User: The target is carboxymethylenebutenolidase from Hyphomicrobiales: MSITRRNLLIGAAIAASSTAQAQQDKSISMPVTAQRNAFKSGGKAIAVETFQGSGTSPRPTLLMLHGADGLSYNSQYREAARDVAAAGYQVHLVHYLDRTGERRASFSTLFQNFMPWMSTVQDALTFAANHPGANPGRIGIVGISLGAALGLAVSSTDPRVKALVNYFGPLPQGAIATTSRLPPTLVLHGSADPIVPVANAYAVEALLRQQNVPHEVKVYPGQGHGFRGAAEEDATRRALAFLQRHLAGNTASMGSGPLSVDG

The starting design is an 82-residue minibinder: DDDDDDYNYLQELFIALIYIQPIIKGLSEKELKIIEKIVKKSKNAFELVEKLEKADLDFNDDQKKSFKELKKQAKKIAEKKK

A model of the two together, with the target as the first chain:
């Protein structure tokens, strides 16, 4: 079994996020708490790992949706969740494969399982909205690969999703509803992605333009299914800036009031 | 080798997600059950395409277009394994 293949599937887009953000500022290395929670979906217990750093409550909340490889053999999703939580978010890493009892997505069952997984992500939105310290008006999704496809599909039907970050996901066109407008969406994709062709990023962009949705699309020349080096750092900066602009900042600004120069 | 197998797994997975979804959107409940059985019995995109052709389902023009694209992508994957 090659560990390189699993690392290729998972890590690069988010792992550099944790490295760049964690610039080893020891004065900011306050502990991020991790707590294992569960909720019911379709009669199944769904595990959720909730990450939260020190900071003010209520907090903007993120569902983090992993790729097809699942969570059994890769700690990089958890590391990314901790780093995002340290940036002021309550982060729920959702074990959505628990709904169907699989360790990783399977070709032979993907067609049947995608809709149950969508419903589990919707149930995760309810869990997140009711979790202590949440701001239920400020819930977003960060989706990676398969998780990005789920994030798109859920966001197309559930207005509780206020921002979406799509890391190199396919457009699940048959699962996209038109019952609600997509939220502000960031698309991050490699031009040389051999697994999800970059045409999927442009198809998502076209959908967002058709709906007049705020969006940003960044295609990284020569990058594949995952980013490395400067592209990885840039993707992290764009994701955090996008979430600050469309999810977190309005809550902080409204709570502080306008800047007043008392003079 | 092992790297190629995981690579092909993800390509096969996402070809099914991308191109099968538009095909199923307009199908009857009966036709959906047929496709579900075909998907379960298919190990890869090439087998999926072969079984779908044999089933000779009554696709409309949009479904035929998506099916042509599925066939193209399945062929690409099969050629890369050589």
């Amino acid at each position: 079994m090659s560990i390189t293949r699993r690392n290729l599937l998972i890590g690069a887009a988010i792992a550099a996020s944790s490295t760049a953000q964690a610039q080893q500022d020891k004065s900011i290395s306050m502990p991020v708490t991790a707590q294992r929670n569960a909720f019911k979906s379709g009669g199944k217990a769904i595990a959720v790992e909730t990450f939260q750093g020190s900071g003010t409550s209520p907090r903007p909340t993120l569902l983090m949706l992993h790729g097809a490889d699942g969570l059994s053999y890769n700690s990089q999703y958890r590391e990314a969740a901790r780093d995002v939580a340290a940036a002021g978010y309550q982060v729920h890493l959702v074990h959505y494969l628990d709904r169907t009892g699989e360790r990783r997505a399977s070709f032979s069952t993907l067609f049947q399982n995608f809709m149950p997984w969508m419903s589990t992500v919707q149930d995760a939105l309810t869990f997140a909205a009711n979790h202590p310290g949440a701001n239920p008006g400020r819930i977003g999704i960060v989706g990676i690969s398969l998780g990005a496809a789920l994030g798109l599909a859920v966001s197309s039907t559930d207005p509780r999703v206020k921002a979406l970050v799509n890391y190199f996901g396919p457009l699940p066109q048959g699962a996209i509803a038109t019952t609600s407008r997509l939220p502000p969406t960031l698309v991050l994709h490699g031009s040389a992605d051999p697994i999800v062709p970059v045409a999927n990023a442009y198809a998502v962009e076209a959908l967002l333009r058709q709906q007049n949705v705020p969006h940003e699309v960044k295609v990284y020349p020569g990058q594949g299914h995952g980013f490395r080096g400067a592209a990885e750092e840039d993707a992290t900066r764009r994701a955090l800036a996008f979430l600050q602009r469309h999810l977190a900042g309005n809550t902080a600004s409204m709570g502080s009031g306008p800047l007043s120069v008392d003079g | 080798d092992d790297d190629d197998d995981d690579y092909n797994y993800l390509q096969e997975l996402f070809i099914a997600l991308i191109y099968i979804q538009p095909i199923i959107k307009g199908l009857s409940e009966k036709e959906l059950k047929i496709i579900e059985k075909i998907v379960k019995k298919s190990k890869n995109a090439f087998e999926l395409v072969e079984k779908l052709e044999k089933a000779d389902l009554d696709f409309n023009d949009d479904q035929k277009k998506s099916f042509k694209e599925l066939k193209k992508q399945a062929k690409k994957i099969a050629e890369k394994k050589k």

Where does it sit?

Advisor: The binder's first helix lies across a largely hydrophobic target surface that includes Phe107, Leu110, Phe111, Phe114, Pro170, Ile195 and Val196. Its second and third helices add contacts between target Phe107 and Gln112. All structures and binding effects here are computed, and none is measured. Each step is compared with the baseline, the best design so far.

User: Is E36R neutral for binding?

Advisor: Yes, it is predicted to be neutral, so the baseline stays. In the binder's second helix, Arg36 rests against target Gln112 as Glu36 does, suggesting that charge matters little here.

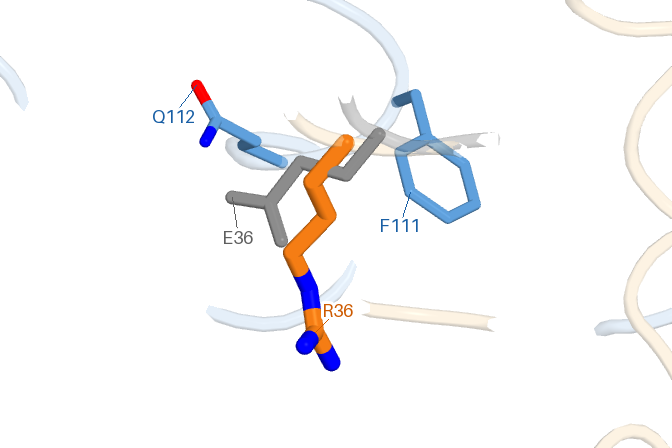
E36R near target Phe111 and Gln112, with the old side chain gray, the new one orange and target residues blue. Dashes in these pictures mark polar contacts in a single prediction; the text goes by what most predictions agree on, which may be fewer bonds.

User: Is the binder worse after D3E+F14G?

Advisor: Yes, predicted binding is worse, and the pair is dropped. In the baseline's first helix, Asp3 hydrogen-bonds to target Ser2, while Phe14 sits among target Ser145, Leu146, Pro170, Ile195 and Val196. The variant cannot be placed reliably. Glycine probably empties that pocket and loosens the helix.

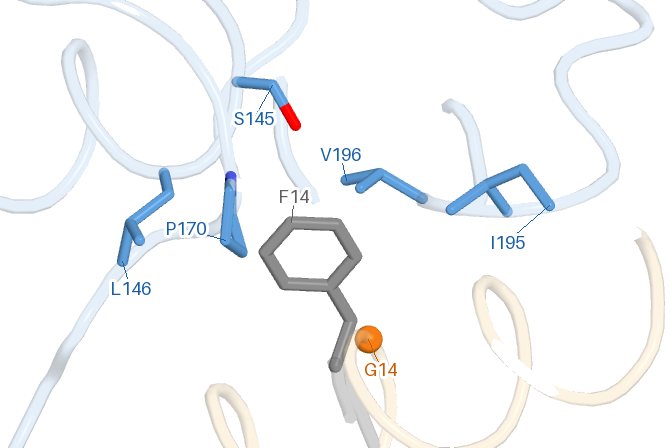
F14G beside target Leu146, Pro170, Ile195 and Val196.

User: Does N8V+Q21F leave binding unchanged?

Advisor: No, predicted binding goes up, and both substitutions enter the baseline. Gln21, late in the first helix, touches only target Gly174; Phe21 also reaches Phe111, Phe114 and Ala175. Position 8 makes no lasting contact either way. Burying the ring is the likelier cause, though the pair is not separated.

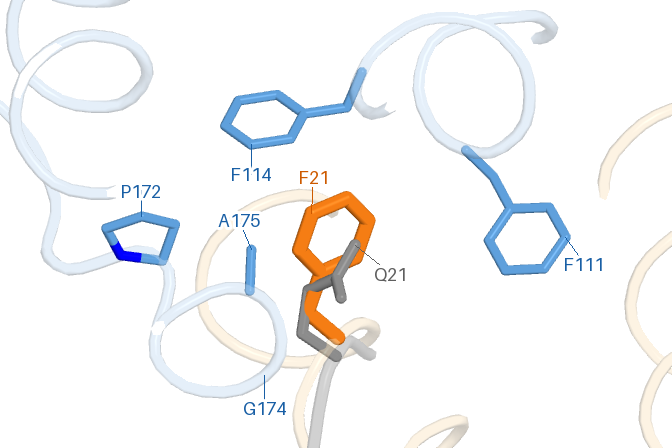
Q21F among target Phe111, Phe114, Gly174 and Ala175.

User: Would ordering D3S+F21H give me a better binder?

Advisor: No, a worse one is predicted, so Phe21 stays. Ser3 picks up target Ser2. His21 hydrogen-bonds to the backbone of target Gly174 but loses Phe111, Phe114 and Ala175, apparently a poor exchange for hydrophobic packing.

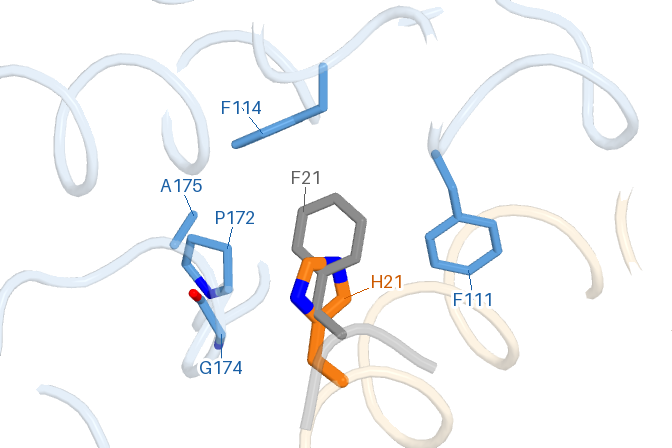
F21H near target Phe111, Phe114 and Gly174.

User: Is A16V+L48D expected to increase affinity?

Advisor: No, a decrease is expected, and neither is kept. Val16 adds target Leu110 to alanine's contact with Phe107. In the third helix, Leu48 leans on that same target ring, which Asp48 only grazes. A charge in this greasy spot may be costly, as may valine's weak helix preference.

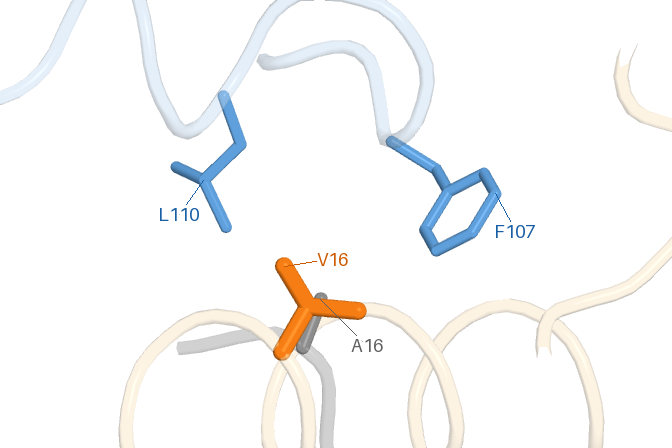
A16V beside target Phe107 and Leu110.

User: Say whether D3E+D4E raises binding.

Advisor: It doesn't; predicted binding is flat and the baseline stands. Neither position, at the binder's acidic tip, holds the target consistently before or after.

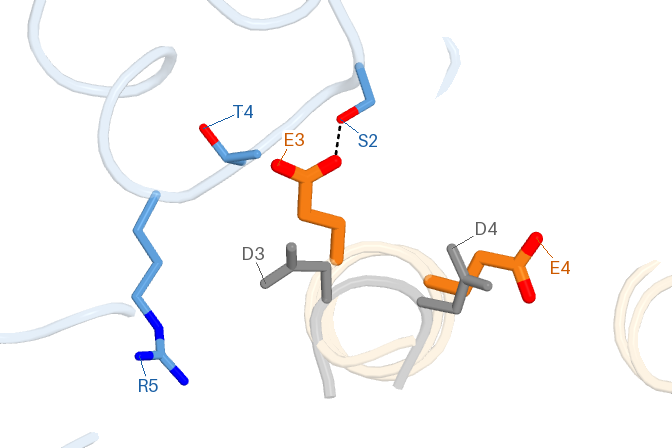
D3E+D4E near target Ser2, Thr4 and Arg5.

User: Is L13P+F21Y a neutral change?

Advisor: No, it is predicted to be strongly detrimental and is discarded. Leu13 nestles against target Ala105, Ser106 and Leu110, whereas Pro13 merely skims the surface, and binder Tyr9 loses its hydrogen bond to target Ala105. Tyr21 bonds to the backbone of target Phe111 and trades Phe114 for Met115. A mid-helix proline is the main suspect, but tyrosine may contribute.

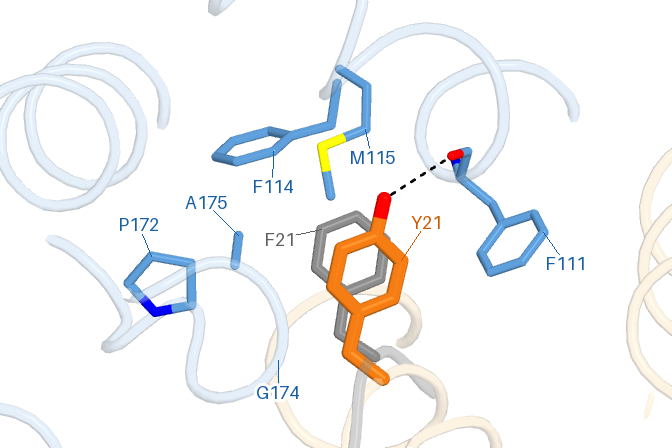
F21Y among target Phe111, Phe114, Met115 and Gly174.

User: Does V8A+I18L bind worse than the baseline?

Advisor: Yes, it is predicted to bind worse, so Val8 and Ile18 remain. Position 8 still has no stable partner, and Leu18 meets target Pro170 as isoleucine does. The contacts don't explain the loss.

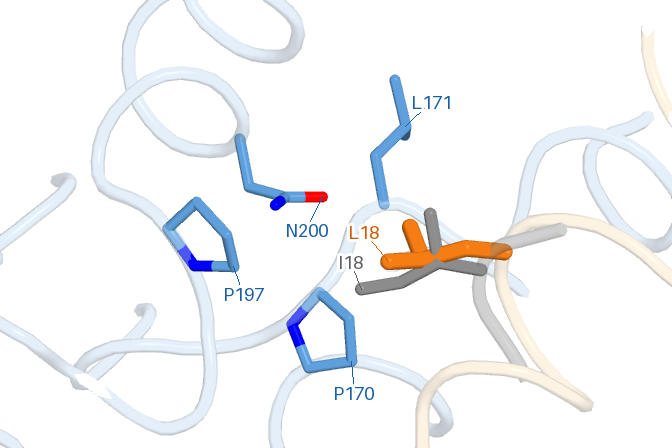
I18L near target Pro170 and Asn200.

User: Does binding stay the same with F14M?

Advisor: No, predicted binding rises, and Met14 joins the baseline. It keeps target Pro170, Ile195 and Val196 while giving up Ser145 and Leu146. Lost contacts alone don't explain a gain; perhaps a flexible hydrophobic chain fits this pocket more comfortably than a rigid ring.

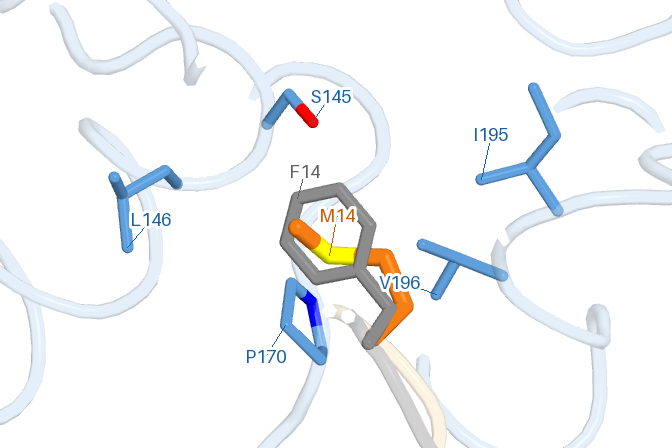
F14M among target Ser145, Leu146, Pro170, Ile195 and Val196.

User: Would M14K+F21W be a better binder to order?

Advisor: No, it is predicted to be far worse and is set aside. Met14 lies against target Pro170, Ile195 and Val196, and Phe21 against Phe111, Phe114 and Gly174, but the variant has no dependable placement. Lysine could bury a charge, and tryptophan could be too bulky.

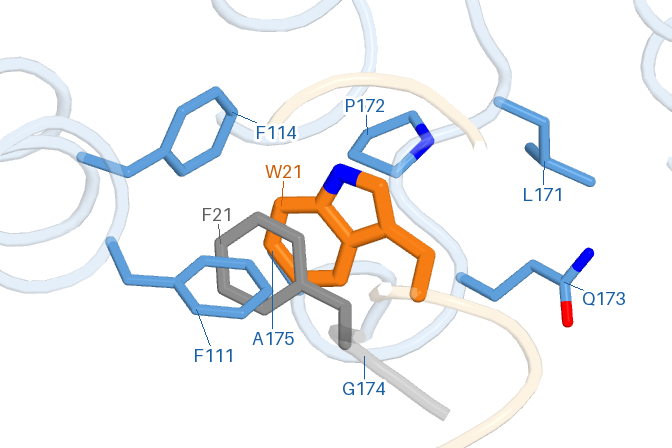
F21W near target Phe111, Phe114 and Gly174.

User: Should I expect higher affinity from D6E+Q11R?

Advisor: Yes, an increase is expected, and both carry forward. Early in the first helix, Glu6 keeps aspartate's salt bridge to target Arg104 and adds Leu8. Arg11 shifts glutamine's hydrogen bond from the backbone of target Pro194 to that of Ile195, and extends to Pro197. Binder Asp3 also engages target residues 3 to 5. Longer reach may help at either position.

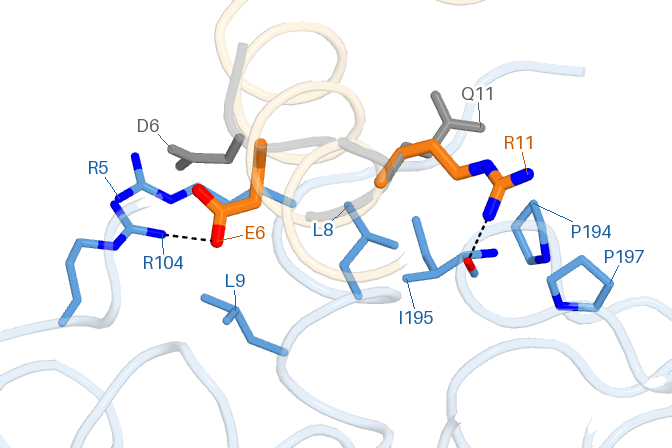
D6E+Q11R with target Leu8, Arg104, Ile195 and Pro197.

User: Tell me whether E36K raises binding.

Advisor: It doesn't; the prediction is level, so Glu36 stays. Glutamate and lysine both touch target Phe111 here. As with arginine, reversing the charge seems unimportant.

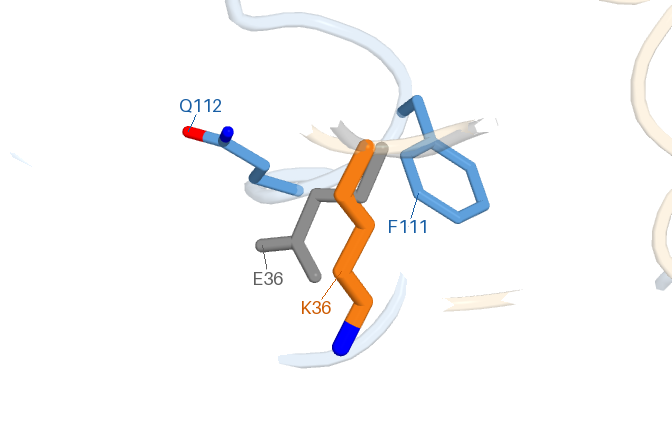
E36K beside target Phe111 and Gln112.

User: Is K40Y neutral as far as binding goes?

Advisor: Yes, it is modelled as neutral and is not adopted. This second-helix position swaps target Gln112 for Thr109, and binder Asp3 loses target Thr4 and Arg5. These peripheral contacts appear to count for little.

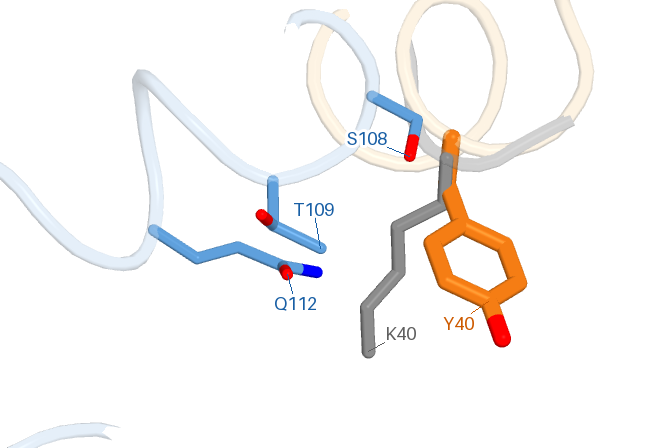
K40Y near target Thr109 and Gln112.

User: Does E6Y+V39Y make the binder worse?

Advisor: No, it is predicted to bind better and becomes the baseline. Tyr6 gives up the salt bridge to target Arg104 and lies against Arg5, Leu8 and Asp69. In the second helix, Val39 touches only target Ser108; Tyr39 adds Phe107 and Phe111 and hydrogen-bonds to the Phe107 backbone. Either ring could account for the gain.

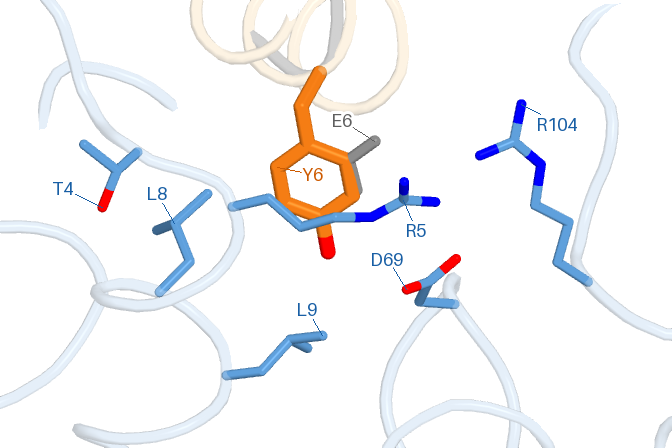
E6Y among target Arg5, Leu8, Asp69 and Arg104.

User: Is binding unchanged by L13Y+F21W?

Advisor: No, predicted binding falls sharply, and the pair is rejected. Tyr13 keeps leucine's partners and adds target Leu146. Trp21 retains target Phe114 and Pro172 but trades Ala175 for Met115 and Gly174. Meanwhile, binder Tyr9 loses target Ala68 and Arg104. The larger rings may push the helix out of position.

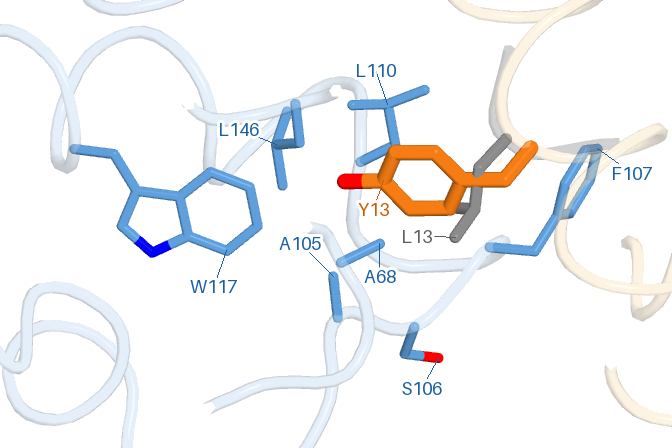
L13Y among target Ala105, Phe107, Leu110 and Leu146.

User: Would ordering Y6E+K37E get me a better binder?

Advisor: No, an equivalent one is predicted, so the baseline holds. Glu6 recovers the salt bridge to target Arg104 in place of tyrosine's contacts with Arg5, Leu8 and Asp69. Position 37 stays clear of the target. That suggests Tyr39 supplies most of the gain from E6Y+V39Y.

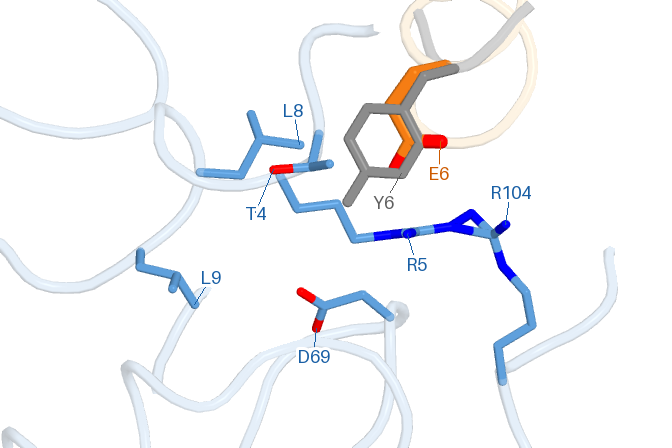
Y6E near target Arg5, Leu8, Asp69 and Arg104.

User: Is M14L+I24Y expected to raise affinity?

Advisor: No, a decrease is expected, and neither is retained. In this baseline Met14 touches target Leu146, Pro170, Ile195 and Val196; Leu14 loses Pro170. Tyr24 meets target Phe111 as isoleucine does, but binder Ile20 loses that ring. Leucine's branched shape or tyrosine's bulk could be responsible.

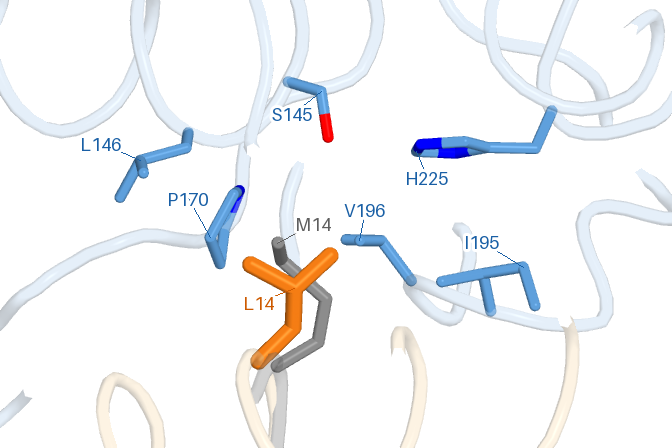
M14L among target Leu146, Pro170, Ile195 and Val196.

User: Which design is best overall?

Advisor: It carries D6Y+N8V+Q11R+F14M+Q21F+V39Y, has a confidently modelled interface and is predicted to bind far better than the start: DDDDDYYVYLRELMIALIYIFPIIKGLSEKELKIIEKIYKKSKNAFELVEKLEKADLDFNDDQKKSFKELKKQAKKIAEKKK

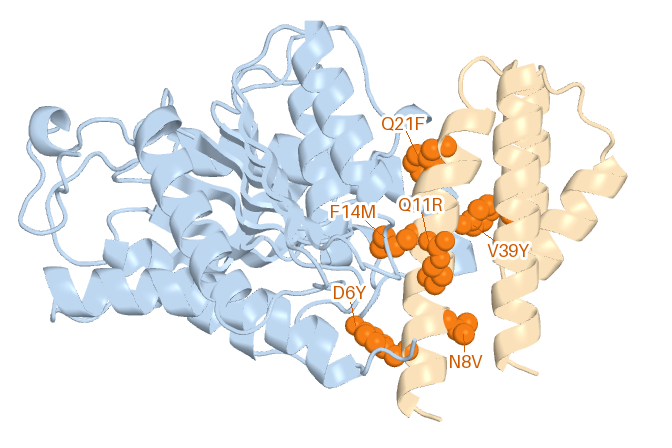
The final complex, with the target pale blue, the binder pale orange and side chains that differ from the start as orange spheres.

User: What does this target want from a binder?

Advisor: The predictions favor an unbroken first helix with well-fitted hydrophobic side chains. The clearest preference, from a lone substitution, is Met14 over phenylalanine against target Pro170, Ile195 and Val196. Paired substitutions point to binder Phe21 beside target Phe114, Leu13 by Leu110, and Leu48 on Phe107. They also favor binder Tyr39 and Arg11, which combine packing with hydrogen bonds to the backbones of target Phe107 and Ile195, respectively.

Binder position 6 accepts glutamate or tyrosine, 36 either charge, and 40 lysine or tyrosine. The predictions disfavor designs with proline or tyrosine at 13; glycine, lysine or leucine at 14; histidine, tyrosine or tryptophan at 21; or aspartate at 48, although each of these appears only alongside another substitution.